# Building a Binder Around an Exposed Tryptophan

The most distinctive feature of this site is a tryptophan: a broad, flat, greasy side chain beside two prolines, in the Trp-Cys-Pro-Pro-Cys motif typical of thioredoxins. The target is a thioredoxin domain-containing protein from a Verrucomicrobiota bacterium, and the binder is a small helical protein. Every structure and every outcome here is computed; no experiment has tested any of them.

Target sequence: MAVAHWVKGEPVDVSSGVHVVEFWATWCPPCRTSIPHLTEVQEKYGDRGVKIIGVSTEDLGTVEPFVEKMGDKMAYTVVIDGGAVSSDYMEKYNINSIPHAFVVKDGAVVWHGHPMDKLEAAIDDALK

Starting binder: SNDPFERAFEPYTLEEVIEVYELLVKDLRRLQRSPSRGTGLVRGLMRQIRNYRAAARVAIRRKRAALQ

Backbone model:
């Protein structure tokens, strides 16, 4: 993935395996509500190679302090998009609101929707 | 806090949240002058920001009324 900054976690290659690309912002109340759930999902599926990647288009000066403050409550990969990730996911699928999650299997989107709505079922299906 | 909106933003106060939204709305004018990047996405996010600003204003009014 071509990102502007890897704020938290190691770089992730989504071209193989099952991963979750989730779009969020610090100003978005339902996005904030989703954070502990995404941390639980990361914990549940991490041993099977699944990486959650939280994508924000906000400035580093906004995102980095927020992620530091959240600490273990936001225990997954966080990145800042320069435009390419939004283009490849949100814009490609004509999604114009956040939060929104994409389950990616071997580089292809196999499901997308609200992170609080059937995300785990989508991951389970992708891992089959 | 019993207010679902306020709970989503803890530990920030509603006053701090409103200030964030006011700055975001000002910044959207710059994005609208350069719509080359995801015009539909930018418009969608702008709608969300303005809706959340309105919700925060309602929540702070209710909180202030309850303190009277």
């Amino acid at each position: 993935m071509a990102v502007a900054h890897w704020v938290k976690g190691e770089p992730v290659d989504v071209s193989s395996g099952v991963h979750v690309v989730e779009f969020w912002a610090t100003w978005c109340p339902p996005c904030r509500t989703s954070i502990p759930h995404l941390t639980e999902v990361q914990e549940k599926y991490g041993d099977r190679g699944v990486k959650i990647i939280g994508v924000s288009t906000e400035d580093l000066g906004t995102v980095e302090p927020f992620v530091e403050k959240m600490g273990d409550k936001m225990a997954y990969t966080v990145v800042i998009d320069g435009g390419a990730v939004s283009s490849d996911y949100m814009e490609k699928y004509n999604i114009n609101s956040i939060p929104h999650a994409f389950v990616v299997k071997d580089g292809a989107v196999v499901w997308h929707g609200h992170p609080m709505d059937k995300l785990e079922a989508a991951i389970d299906d992708a891992l089959k | 806090s019993n207010d679902p909106f306020e709970r989503a933003f803890e530990p920030y106060t509603l006053e701090e949240v409103i200030e964030v939204y006011e700055l975001l709305v000002k910044d959207l004018r710059r994005l609208q002058r350069s719509p080359s990047r995801g015009t539909g996405l930018v418009r969608g996010l702008m709608r969300q920001i303005r809706n959340y600003r309105a919700a925060a204003r309602v929540a702070i009014r209710r909180k202030r009324a309850a303190l009277q």

In the target, the tryptophan is W27 and the prolines are P29 and P30. The starting binder places F9, Y21, L24, L45, Q48, I49 and Y52 against W27, while L41 reaches M90, E91 and N96. Each step below changes the incumbent, the best design so far.

## Helix 2 and the end of helix 3, at W27

Q: Step 1. Which direction does the predicted affinity for the target move with Y21L and Y52F?

A: Sharply downward, so the incumbent stays. In the starting binder, Y21 on helix 2 lies against W27 and its side chain hydrogen-bonds to the W27 backbone. L21 loses that bond and nearly all the contact. F52, on helix 3, still covers W27, P29 and P30 and also meets C28. A likely reason is that leucine cannot replace tyrosine's polar group, though the two changes were not separated.

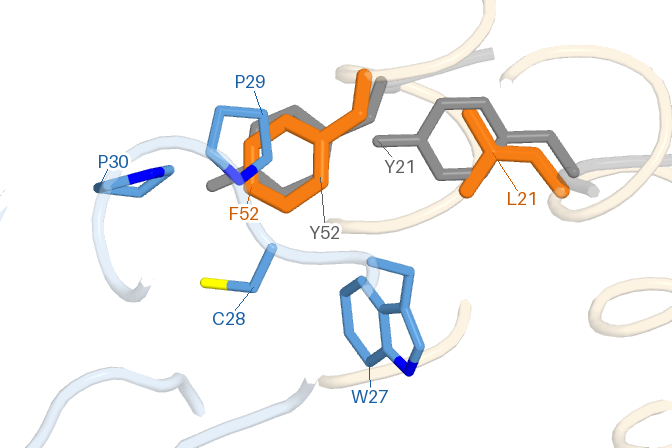
Close-up of Y21L and Y52F near target residues W27, C28, P29 and P30, with the old side chains gray, the new ones orange and the target blue. The close-ups each come from a single predicted structure, whose polar contacts are dashed; the discussion ignores those that don't recur across predictions.

## Helix 3, beside S97 and I98

Q: Step 2. Is this binder predicted to be worse than the incumbent after R47T and Q48K?

A: Yes, much worse, and the incumbent is kept. Binder Q48 rests on W27 and S97, and its side chain hydrogen-bonds to the I98 backbone; R47 has no lasting contact. With both changed, the model finds no bound arrangement it trusts. Lysine brings a positive charge and a longer chain, which may not suit glutamine's place.

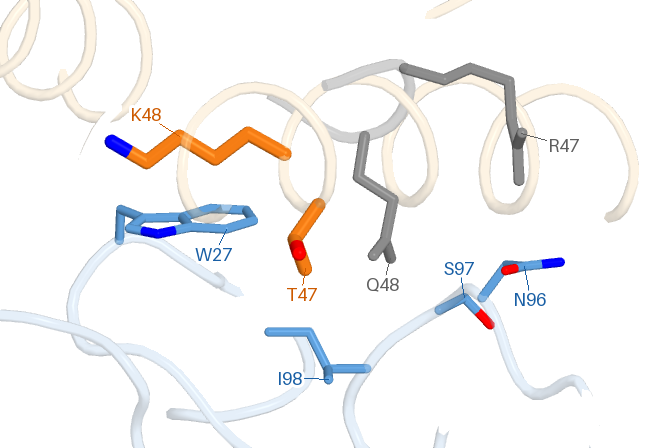
Close-up of R47T and Q48K near target residues W27, N96, S97 and I98.

Q: Step 3. Do Q48M, Y52F and A66R do anything to predicted binding at all?

A: Yes, they weaken it greatly, and the incumbent remains. M48 is greasy and cannot make the side-chain hydrogen bond that Q48 gives the I98 backbone, which may be part of the cost. Y52 normally covers W27, P29 and P30, while A66 has no steady contact with the target. No dependable pose emerges, so the blame cannot be divided.

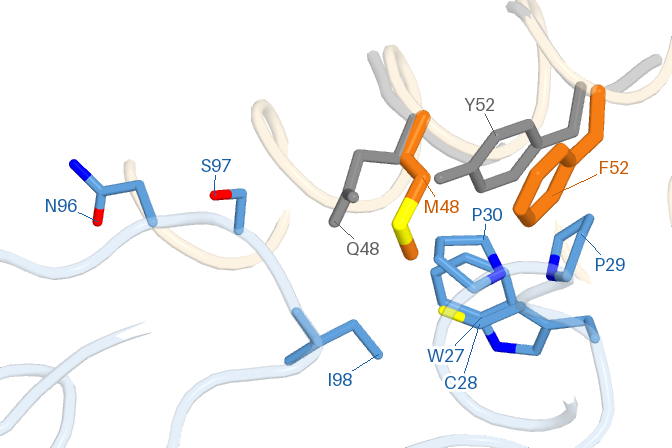
Close-up of Q48M and Y52F laid onto the earlier design's pose, near target residues W27, C28, P29, P30, N96, S97 and I98.

## Helices 1 and 2, on either side of W27

Q: Step 4. Does the variant with F9Y, Y21V and G40N gain or lose predicted affinity compared with the incumbent?

A: It loses a great deal, and is not carried forward. F9 on helix 1 touches W27, P29 and R32; G40 only grazes N96. V21 cannot form Y21's side-chain hydrogen bond to the W27 backbone, a plausible contributor. The variant's own pose is too uncertain to say more.

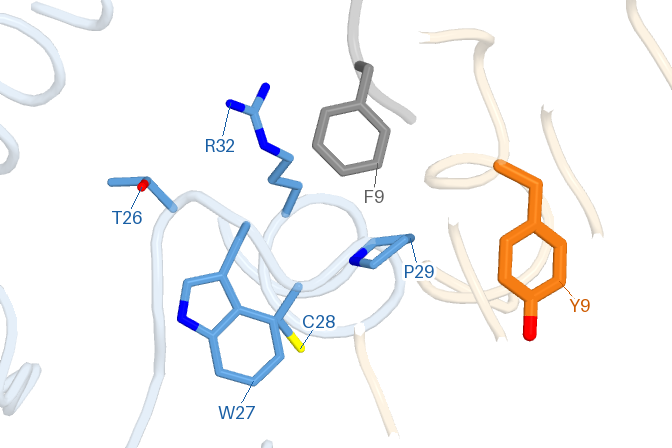
Close-up of F9Y laid onto the earlier design's pose, near target residues T26, W27, C28, P29 and R32.

## The middle of helix 3, from W27 to M90

Q: Step 5. Is the target predicted to be bound less tightly after R47E and I49V?

A: No, about equally tightly, so the incumbent stays. V49 still packs against W27, as I49 did, and position 47 has no steady contact before or after, even with its charge reversed. The unchanged L41 loses its touch on E91. Valine is slightly smaller but equally greasy, which probably explains why so little moves.

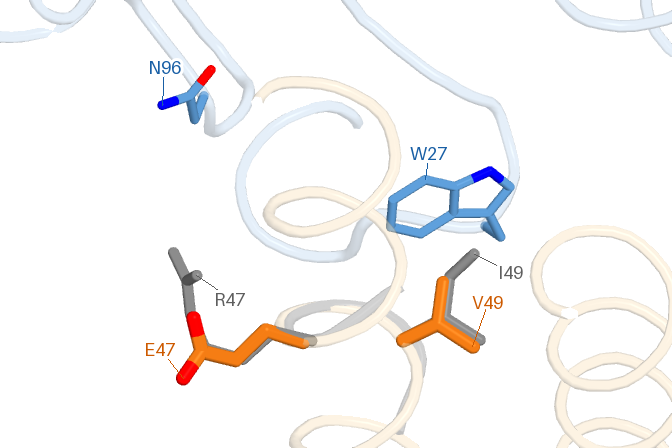
Close-up of R47E and I49V near target residues W27 and N96.

Q: Step 6. Which direction does the predicted affinity move with L41F and R43Q?

A: Upward, by a plain margin, and this variant becomes the incumbent. L41 touched M90, E91 and N96. F41 keeps M90 and the backbone hydrogen bond to N96, gives up its packing on E91 and N96, and adds T57, S86 and I98. Position 43 has no steady contact either way. The larger aromatic ring probably fills this pocket better.

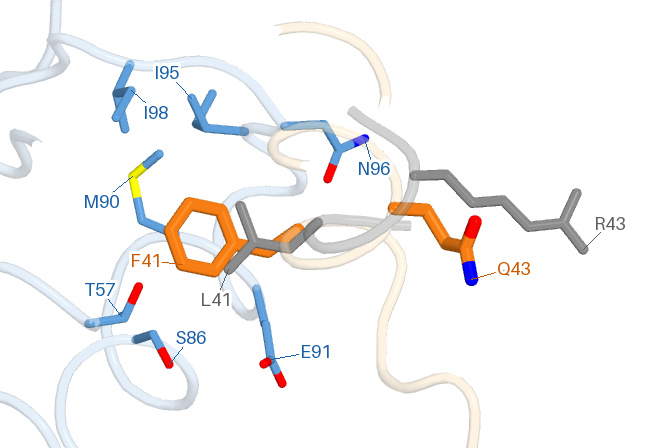
Close-up of L41F and R43Q near target residues T57, S86, M90, E91, I95, N96 and I98.

Q: Step 7. Is this binder predicted to be worse than the incumbent after F41T and G44L?

A: Yes, far worse, so F41 and G44 are retained. Threonine is small and partly polar, and probably cannot cover the T57, S86, M90 and I98 surface that F41 fills. G44 only skims N96, and the bulk of L44 may also matter. Without a reliable pose, the two effects stay tangled.

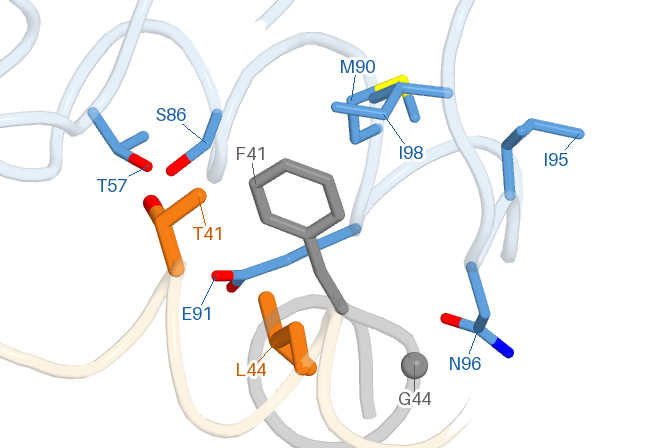
Close-up of F41T and G44L laid onto the earlier design's pose, near target residues T57, S86, M90, E91, I95, N96 and I98.

## Helix 1, over P29 and R32

Q: Step 8. Do F9A and G44V do anything to predicted binding at all?

A: Yes, they weaken it severely, and the incumbent holds. F9 spreads over W27, P29 and R32, and alanine is probably too small to do the same. V44 also adds bulk where glycine sat lightly by N96. The model commits to no pose, so neither change can be singled out.

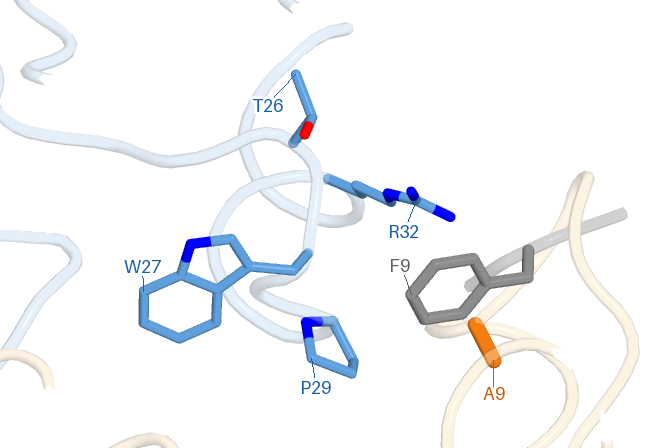
Close-up of F9A near target residues T26, W27, P29 and R32.

Q: Step 9. Does the variant with F9D, Y21I and F41R gain or lose predicted affinity compared with the incumbent?

A: It loses heavily and is set aside. Three contact residues change at once: F9 at W27, P29 and R32; Y21 at W27; and F41 at T57, S86, M90 and I98. D9 and R41 put charges where aromatic rings met largely greasy surfaces, a likely penalty. The resulting pose is unreliable, and their shares are unknown.

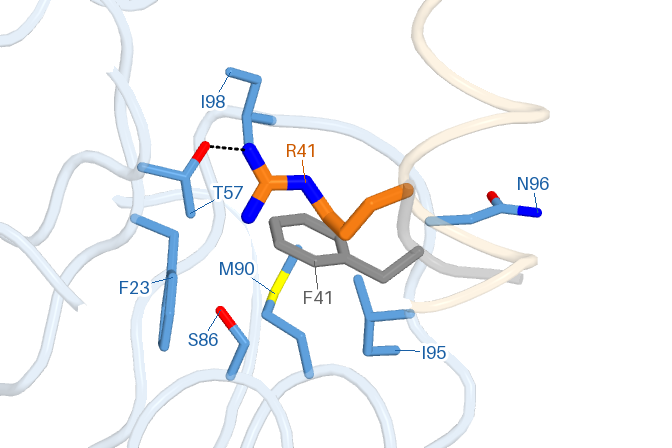
Close-up of F41R near target residues F23, T57, S86, M90, I95, N96 and I98.

## The T39 loop, next to E91

Q: Step 10. Is the target predicted to be bound less tightly after T39Y, R47T and Q48S?

A: Yes, far less tightly, so nothing is adopted. T39, in the loop before helix 3, packs against E91 and hydrogen-bonds to it. R47 only brushes N96. Q48 holds W27, S97 and the I98 backbone, and serine is probably too short to do all of that. No trustworthy pose shows which change matters most.

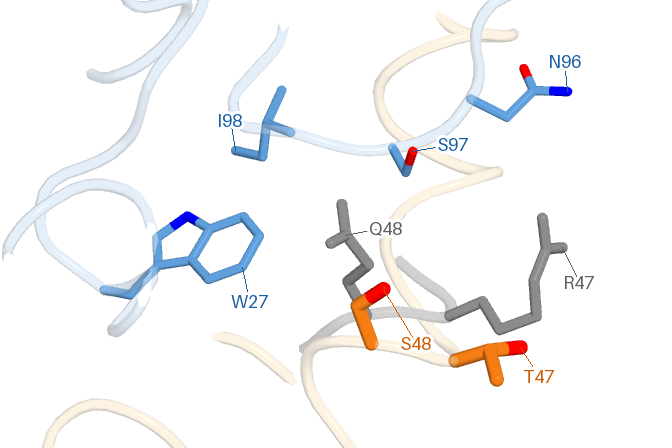
Close-up of R47T and Q48S near target residues W27, N96, S97 and I98.

Q: Step 11. Which direction does the predicted affinity move with T39H and L45V?

A: Steeply downward, and the incumbent is unchanged. H39 keeps only a faint touch on E91 and loses the hydrogen bond. V45 still meets W27 but no longer I98, probably because valine is shorter than leucine. Q48 picks up I98, yet F41 loses its backbone hydrogen bond to N96. The damage comes from the pair.

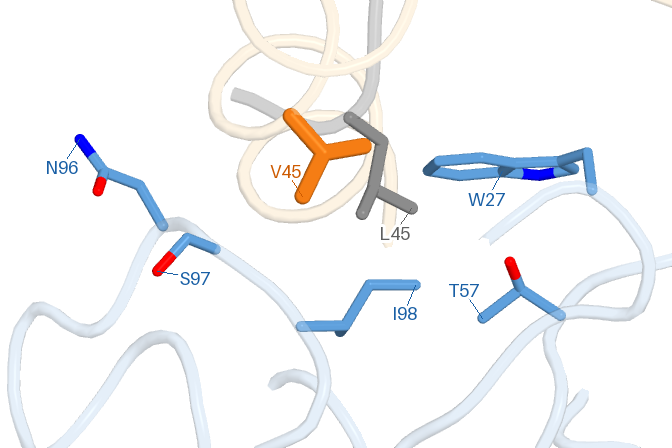
Close-up of L45V near target residues W27, T57, N96, S97 and I98.

Q: Step 12. Is this binder predicted to be worse than the incumbent after T39A and G44N?

A: Yes, much worse, so both changes are dropped. A39 has no steady contact with E91, as might be expected of a small side chain that cannot hydrogen-bond. N44 grazes N96 just as G44 did. F41's backbone hydrogen bond to N96 disappears too, though which change costs it is unclear.

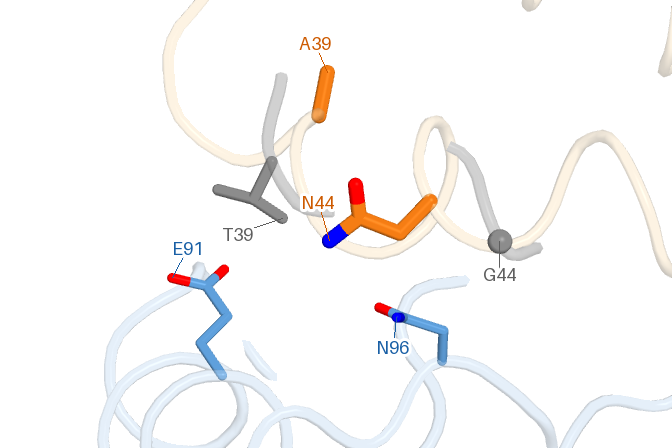
Close-up of T39A and G44N near target residues E91 and N96.

## Helix 1 and helix 3 together

Q: Step 13. Do A8Q, F9Y and G40S do anything to predicted binding at all?

A: Yes, they weaken it strongly, and the incumbent stands. Q8 still packs on P29 but loses A8's backbone hydrogen bond to R32, which E10 takes up instead. Y9 keeps P29 but leaves W27 and R32. S40 lightly touches N94 and N96. Elsewhere, F5 leaves P29, and F41 loses I98 and its bond to N96. This broad loss of contact fits the result without isolating a cause.

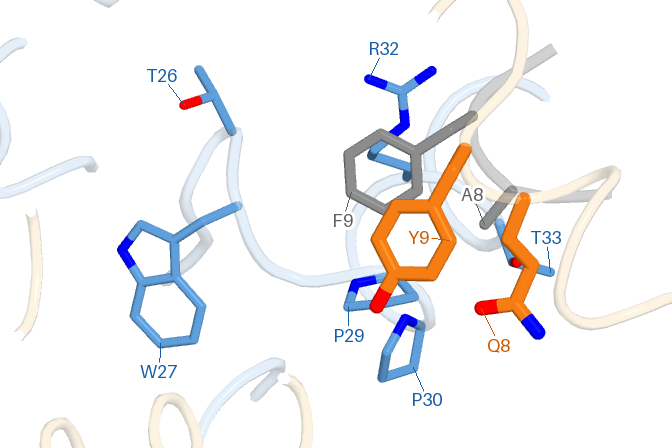
Close-up of A8Q and F9Y near target residues T26, W27, P29, P30, R32 and T33.

Q: Step 14. Does the variant with F5H, Y12H and F41R gain or lose predicted affinity compared with the incumbent?

A: It loses a large amount, leaving the incumbent in place. F5 packs on P29, Y12 hydrogen-bonds to K69, and F41 fills the space by T57, S86, M90 and I98. Arginine's charge is probably a poor exchange for phenylalanine there. The model offers no firm pose, so the histidines may share the blame.

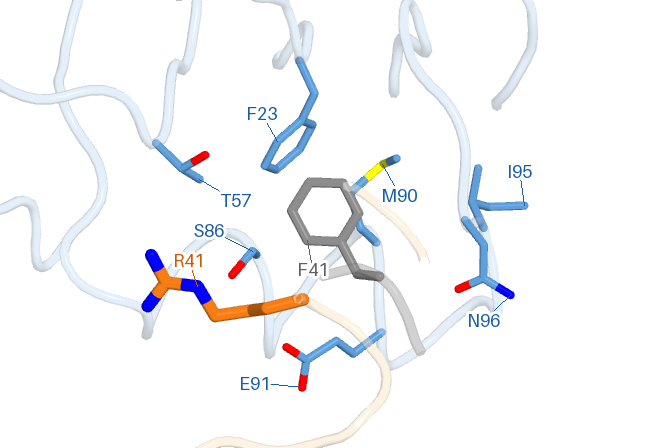
Close-up of F41R laid onto the earlier design's pose, near target residues F23, T57, S86, M90, E91, I95 and N96.

Q: Step 15. Is the target predicted to be bound less tightly after A8D and L45W?

A: Yes, far less tightly, and neither change is kept. A8 sits on P29, where a charged aspartate has little to gain. L45 packs between W27 and I98, where tryptophan may be too large. Either could be responsible, as the predicted pose is not dependable.

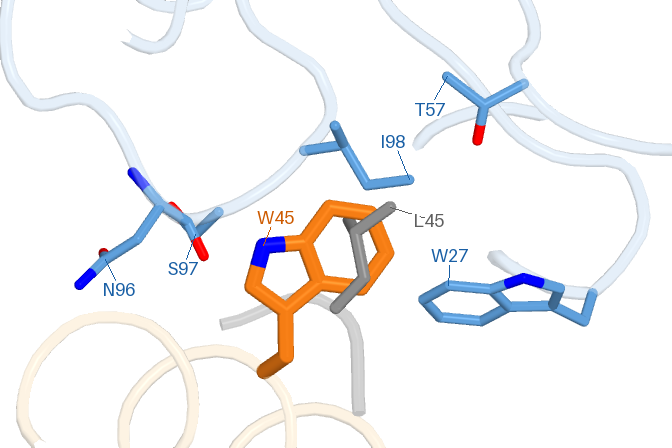
Close-up of L45W near target residues W27, T57, N96, S97 and I98.

Q: Step 16. Which direction does the predicted affinity move with Y21L and L45V?

A: Far downward, so the incumbent continues. L21 cannot make Y21's side-chain hydrogen bond to the W27 backbone, and V45 offers less greasy surface than L45 to W27 and I98. Both losses could plausibly contribute, but there is no settled pose to apportion them.

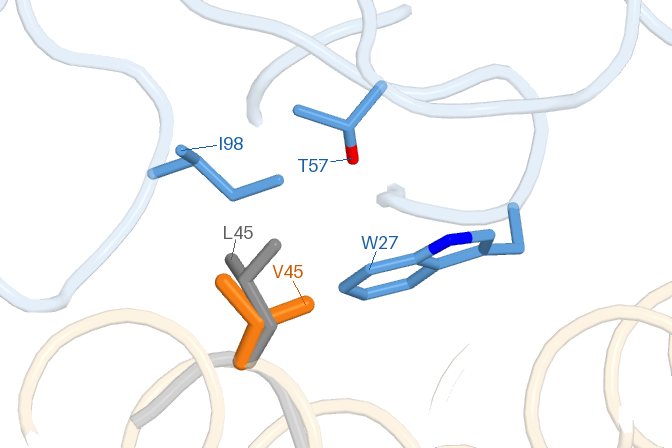
Close-up of L45V near target residues W27, T57 and I98.

Q: Step 17. Is this binder predicted to be worse than the incumbent after A8I, F9Y and L45I?

A: No, it is predicted to bind far better, and it becomes the incumbent. I8 and Y9 both pack on P29, though A8's backbone bond to R32 and F9's contacts with W27 and R32 are gone. I45 keeps W27 and I98 and adds S97. The whole pose shifts: E19 forms a salt bridge with K69, V20 reaches W27 and L23 reaches T26, while F5 leaves P29 and Y21 leaves W27. The added greasy surface of I8 may help, but the shift prevents assigning credit to one change.

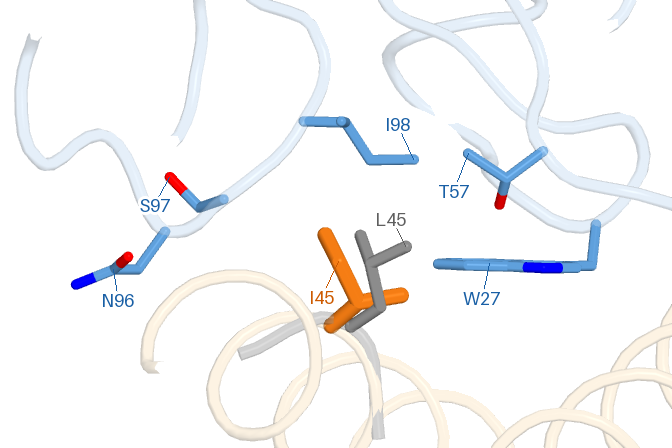
Close-up of L45I near target residues W27, T57, N96, S97 and I98.

## What this target wants from a binder

The variant from step 17 is the overall best, predicted to bind far better than the start. It carries A8I, F9Y, L41F, R43Q and L45I.

Final binder: SNDPFERIYEPYTLEEVIEVYELLVKDLRRLQRSPSRGTGFVQGIMRQIRNYRAAARVAIRRKRAALQ

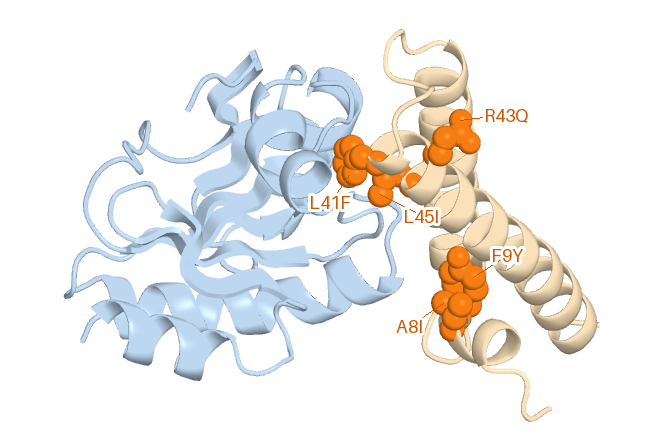
The whole final complex, with the target pale blue, the binder pale orange and the side chains that differ from the start shown as orange spheres.

The predictions favor a greasy cover over W27, built in the final design from V20, L23, L24, I45, I49 and Y52. At 45, isoleucine appears in the best design, while valine and tryptophan appear only in weakened combinations. Position 49 seems to tolerate valine.

At 41, they favor phenylalanine beside T57, S86 and M90. Its gain over leucine came with R43Q, which touches nothing steadily; threonine and arginine appear only in losing sets. At 48, keep glutamine for W27, S97 and the I98 backbone: lysine, methionine and serine all accompany large losses.

Near P29, isoleucine at 8 looks suitable, whereas glutamine and aspartate fared badly in company. Position 9 depends on its surroundings: tyrosine sits in two losing variants and in the best one. Y21 does too, since its replacements all accompany losses, yet the final pose no longer uses it against W27.

Around the edge, polar partners fit: E19 with K69, K26 with T62, and R30 with T57. T39 is worth keeping beside E91, although its hydrogen bond is absent from the final design. Avoid placing charge in the greasy center, and be cautious about adding bulk at G44. D27 bonds to W27 but lies near E58, which has the same charge, so it is a reasonable position to examine next.